Engineer: The target is a bacterial isochorismatase hydrolase: MQTEQKTALVIIDVQNDYFPGGRWALEGAEAAGERARQVLGRCREQGVPVFHVRHSAPQGSPLLEVGTWGADIHPCVTPDRGETVIVKTKPNSFLGTDLQIGLQEAGATHLFVVGMMTNNCVDSTVRGAVEMGYTCTVLHDACAAMAFEFQGESLTAAVVHSVFMAELAFAYGEVMSTQQWLNRMN

The starting design is a 70-residue minibinder: GMSPAENRAEMEEMLRRFVQLLRAAGDLSEEEIAEVERRLRAEMAEEKTAKDFHKVLIRAFFRYISQPGN

This is the structural model for those sequences.
Amino acid sequence: MQTEQKTALVIIDVQNDYFPGGRWALEGAEAAGERARQVLGRCREQGVPVFHVRHSAPQGSPLLEVGTWGADIHPCVTPDRGETVIVKTKPNSFLGTDLQIGLQEAGATHLFVVGMMTNNCVDSTVRGAVEMGYTCTVLHDACAAMAFEFQGESLTAAVVHSVFMAELAFAYGEVMSTQQWLNRMN
Amino acid sequence: GMSPAENRAEMEEMLRRFVQLLRAAGDLSEEEIAEVERRLRAEMAEEKTAKDFHKVLIRAFFRYISQPGN
């Protein structure tokens, strides 16, 4: 087994609007945030480079609006000085950002992924990363999804989350729990 | 809580701001923007509170503003 793979943590859109008190609170957001906190802590202990991604929507937007508390990164994953913060305006964290450059400078070839939303920015970013040649491990219980309604059928956040994680595991990368991941990380 | 009249006024302002966002994004033609506004106005008519209409606009945000550029 190759042990030379350089890893980085990508924390996607863990922002106040997705938590209680925000404009689009997600089911399970607090539990996912706690898991993201644990992953961040372990990466810091082991010297794994950390990339925080924050979505910034234009003034007047109903969600993640620039300059609002809702757009701030949630305290569970407060960036340390020196950790990279990438600001994006599209679901795919690579589009129009320096994420690729930062990851290349860190020498990263494998990404650990946590964040919001499972069904949007996480999904889009993982697919983008794989197309660029990265491999990914997604920590499913450190992510949260929204619910949908489709053709009169309600799809709960839990169902949406499971379906998207199953698709990522099927075709795009490794999907595991935070605890499984912690057990692998010495 | 807000009165029904206060909710209606707030929803009208929310829709106006959203249409301005669509126009500023530059991804849709004026005809397409008019159609989106027509659909959102119909949904607004079915809502009683600005809080509920906000959920409608969040879903519209993901569809029309947050989408990857063509």

Where do they meet?

Analyst: Mostly along the target's loops. Binder helix 3 lies against a largely nonpolar patch including target W24, P62, L63 and M117, while helix 1 meets target P58, G60 and S61. These structures, like the effect of every substitution, are computed rather than measured.

Engineer: What does F61->I in binder helix 3 do in the first round?

Analyst: It is predicted to impair binding severely. Phenylalanine rests against target A57, S61 and P62, whereas with isoleucine the binder cannot be placed reliably. A shorter, branched side chain may be unable to replace the flat ring. The starting design remains the baseline.

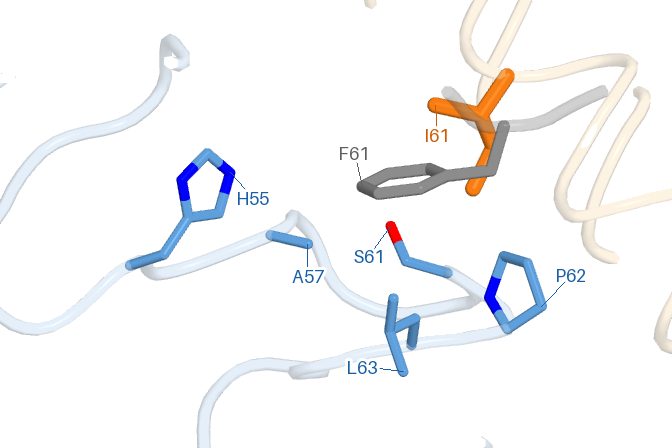
Binder F61->I near target A57, S61 and P62, with the old side chain gray, the new one orange and target residues blue. In every panel, a dashed line is a polar contact in that particular model; the text follows the consensus of the predictions, so the two can differ.

Engineer: And I58->V, in the same helix?

Analyst: That design is more likely to bind, by the model, and becomes the baseline. Both residues touch target W24, P62 and L63, so the contacts don't explain the gain. Valine, one carbon smaller, may fit more comfortably.

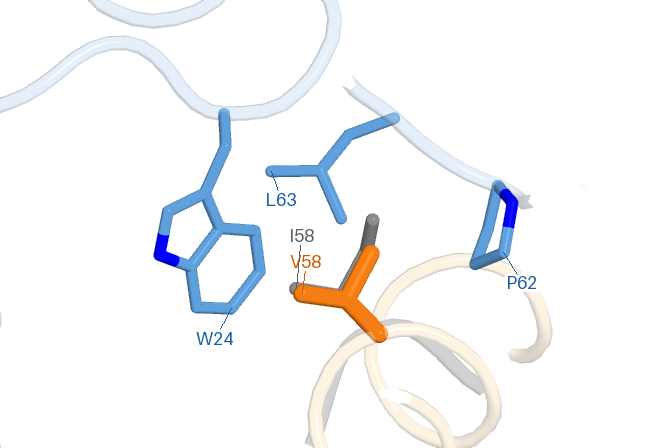
Binder I58->V beside target W24, P62 and L63.

Engineer: What about H54->Q, a helical turn earlier?

Analyst: It is predicted to impair binding, so histidine stays. Glutamine preserves the hydrogen bonds to the backbone of target R23 and P62 but loses the packing against them. Although binder R59 gains contact with target W24, that apparently cannot make up for the ring.

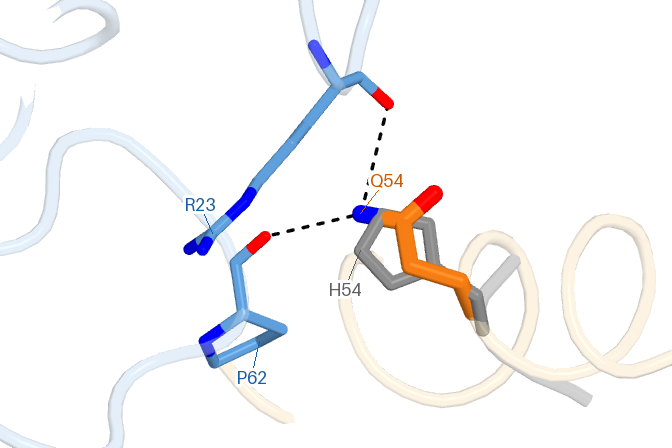
Binder H54->Q beside target R23 and P62.

Engineer: How does Q67->L fare, in the loop after helix 3?

Analyst: Predicted binding is essentially unchanged, and the baseline keeps Q67. Glutamine only grazes target P91, and leucine only grazes K90 and P91, probably too lightly to matter. Binder R59 again picks up target W24, without evident benefit.

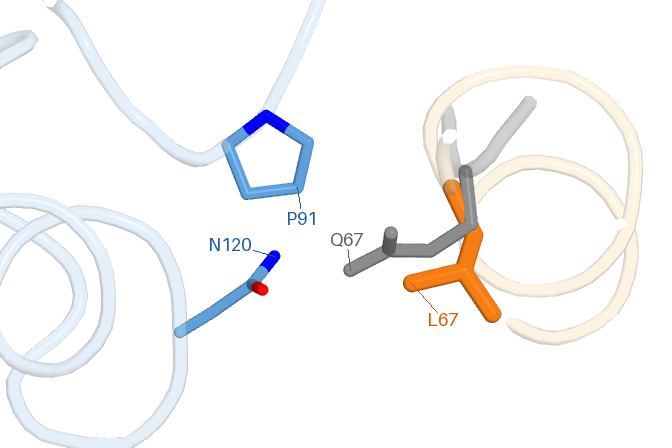
Binder Q67->L with target P91 and N120.

Engineer: What happens with K55->L in helix 3?

Analyst: By the model, the design is less likely to bind, so lysine is retained. Either residue lies against target W24, and binder R59 joins in with leucine present. These contacts leave the decline unexplained.

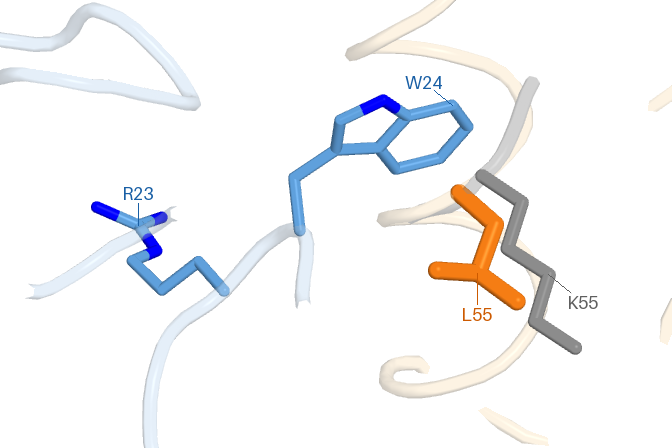
Binder K55->L near target R23 and W24.

Engineer: The next round is L21->M/S66->T, in helices 1 and 3. What is the outcome?

Analyst: The pair is predicted to improve binding, and both join V58 in the baseline. Methionine keeps leucine's contacts with target P58 and S61 and also reaches G60. Threonine settles against target P91, where serine only brushes H55, T89, K90 and P91. Closer packing at either position could be responsible.

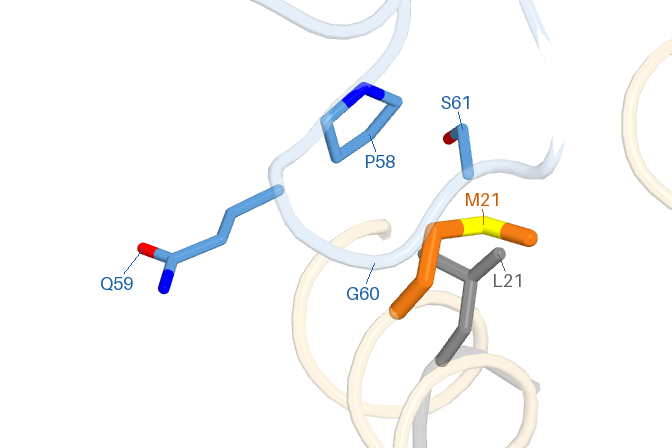
Binder L21->M beside target P58, G60 and S61.

Engineer: And M21->R, at that helix 1 position?

Analyst: The model makes this design far less likely to bind, so methionine stays. Arginine holds on to target P58 but loses G60 and S61. Its charged tip is probably a poor match for this uncharged stretch of loop.

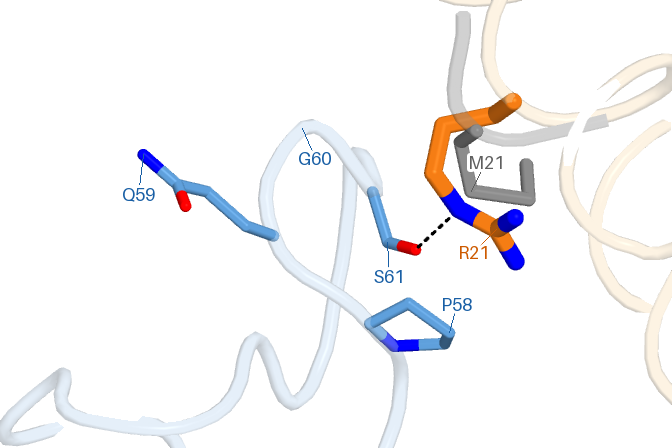
Binder M21->R beside target P58, G60 and S61.

Engineer: What comes of L57->F/F61->Q, both in helix 3?

Analyst: Together they are predicted to impair binding greatly, and neither is kept. Position 57 touches target P62 either way. Glutamine at 61 retains target P62 and L63 and hydrogen-bonds to the L63 backbone, but gives up A57 and S61. Losing the ring at 61 is a plausible cause, given F61->I, though this round cannot separate the two substitutions.

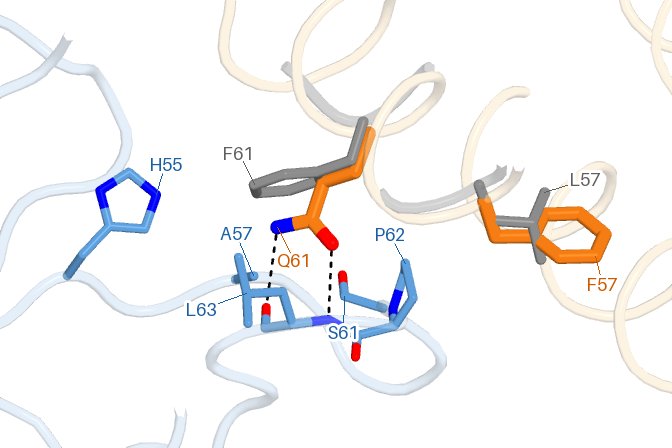
Binder L57->F/F61->Q with target A57, S61, P62 and L63.

Engineer: How about H54->E?

Analyst: Binding is less likely, by the model, and the baseline stands. Glutamate forms a salt bridge with target R23, replacing histidine's hydrogen bond to the R23 backbone and its packing against R23 and P62. As with glutamine, the lost packing may be what matters, even with an opposite charge on offer.

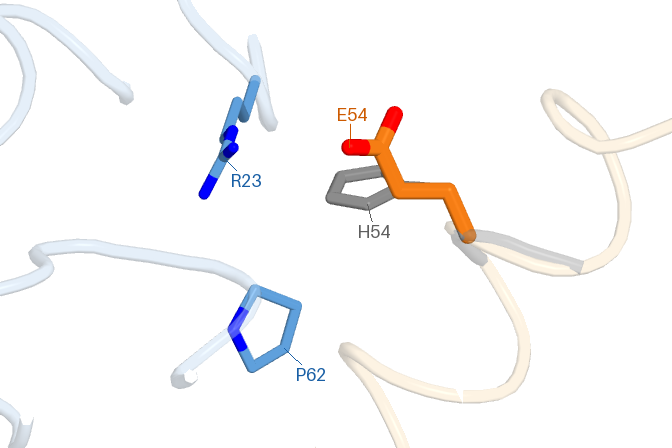
Binder H54->E near target R23 and P62.

Engineer: What does K55->Q/T66->M do in helix 3?

Analyst: It leaves predicted binding about level, so neither is carried forward. Glutamine lies against target W24 as lysine does, and methionine adds target H55 to threonine's P91 contact. The substitutions could each be neutral, or could offset one another.

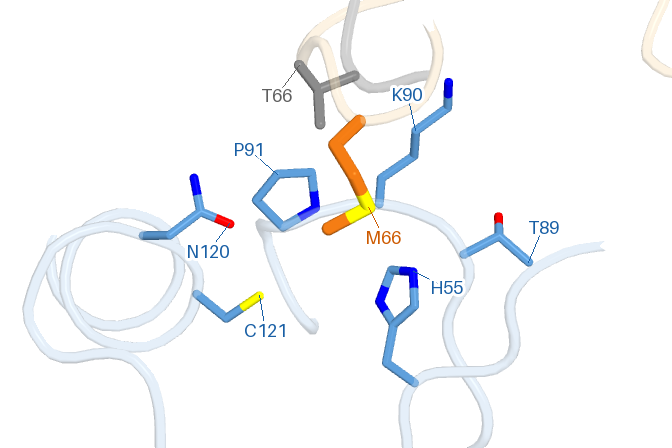
Binder T66->M with target H55, T89, K90 and P91.

Engineer: And E46->Q, in helix 2?

Analyst: The design is about as likely to bind, by the model, and E46 remains. Neither residue makes a lasting contact with the target, which is presumably why removing the charge matters so little.

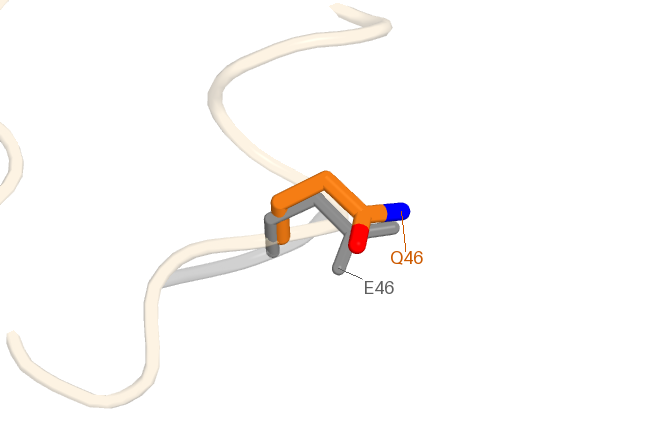
Binder E46->Q, with no target residue near enough to be drawn.

Engineer: Back in helix 3, what about V58->F?

Analyst: It is predicted to impair binding, so valine stays. Phenylalanine keeps target W24 and L63 and extends to M117 and M146, but loses P62. Since valine also outranks isoleucine, this spot seems to favor a compact side chain over a longer reach.

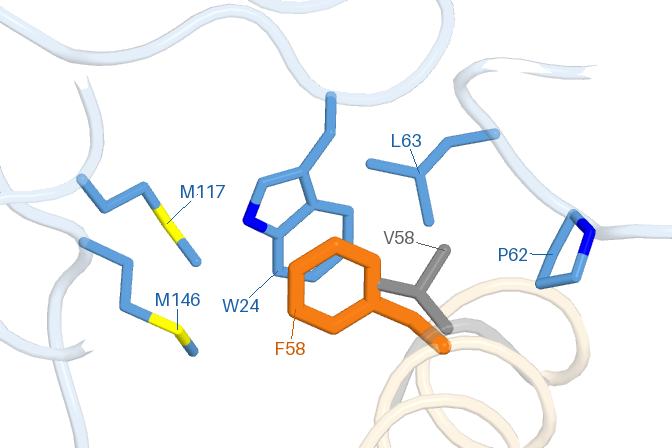
Binder V58->F among target W24, P62, L63, M117 and M146.

Engineer: How does L57->R turn out, next door?

Analyst: There is no appreciable change in predicted binding, and the baseline keeps leucine. Arginine still rests on target P62, perhaps through the nonpolar part of its side chain. Binder H54 stops packing against target R23, and binder V58 against target P62, at no apparent net cost.

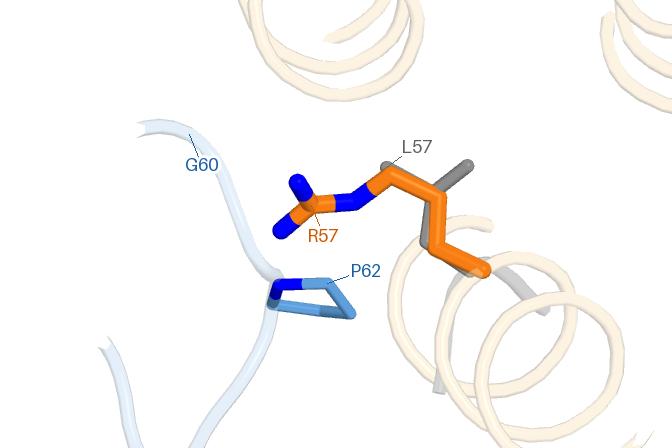
Binder L57->R near target G60 and P62.

Engineer: What is the result of K55->I/F62->T, also in helix 3?

Analyst: That design is much less likely to bind, by the model, and is set aside. Isoleucine maintains lysine's contact with target W24. Phenylalanine at 62 nestles against target L63, M117 and N120, while threonine scarcely reaches N120. Uncovering that largely nonpolar surface could be costly, but K55->L also ranks lower on its own, so both substitutions may contribute.

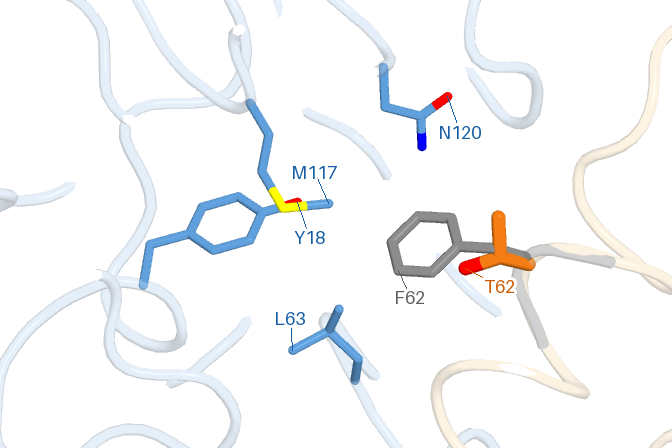
Binder F62->T with target Y18, L63, M117 and N120.

Engineer: And F61->Y?

Analyst: It is predicted to improve binding and enters the baseline. Tyrosine preserves the ring's contacts with target A57, S61, P62 and L63 and adds a hydrogen bond to target H55. Meanwhile, binder H54 gains a hydrogen bond to the target P62 backbone and stops packing against R23. The likely advantage is a polar contact added without sacrificing the aromatic ring.

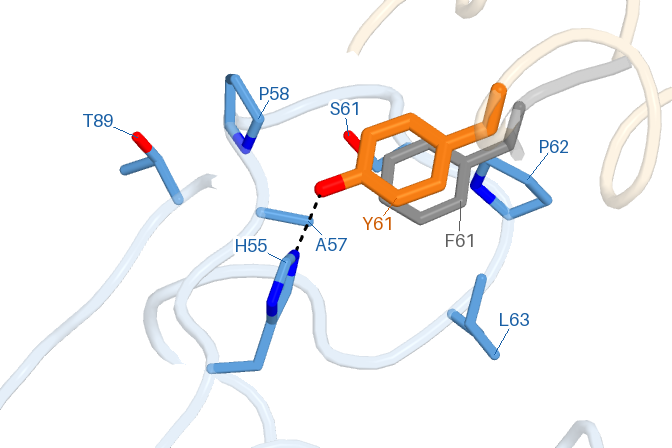
Binder F61->Y with target H55, A57, S61, P62 and L63.

Engineer: Which design ranks highest overall?

Analyst: The one carrying L21->M/I58->V/F61->Y/S66->T. By the model, it is far more likely to bind than the starting design, and its interface is predicted with confidence. Its sequence is: GMSPAENRAEMEEMLRRFVQMLRAAGDLSEEEIAEVERRLRAEMAEEKTAKDFHKVLVRAYFRYITQPGN

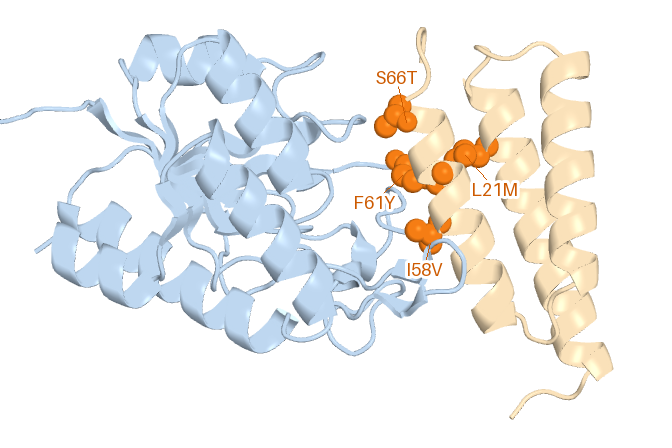
The final complex, with the target pale blue, the binder pale orange and the side chains changed by L21->M/I58->V/F61->Y/S66->T as orange spheres.

Engineer: So what does this target want from a binder?

Analyst: The predictions favor close packing around target P62 and L63, supplied mainly by helix 3. That means a compact valine at binder position 58 and an aromatic ring at 61, preferably tyrosine to reach target H55. Histidine at 54 combines packing with hydrogen bonds to the target backbone, and lysine at 55 suits target W24. Phenylalanine at 62 covers target L63 and M117, though its only replacement comes paired with another substitution.

Around that core, binder M21 and T66 are favored as a pair, against the target's P58 to S61 loop and P91 respectively. Binder R17 forms a salt bridge with target E65, binder F18 touches target P62, and binder I65 and N70 make backbone hydrogen bonds with target K90, but no round tests these four.

The predictions argue against isoleucine at 61, extra bulk at 58, arginine at 21, leucine at 55, and glutamine or glutamate at 54. Positions 46, 57 and 67 tolerate the single substitutions tried, with no predicted gain.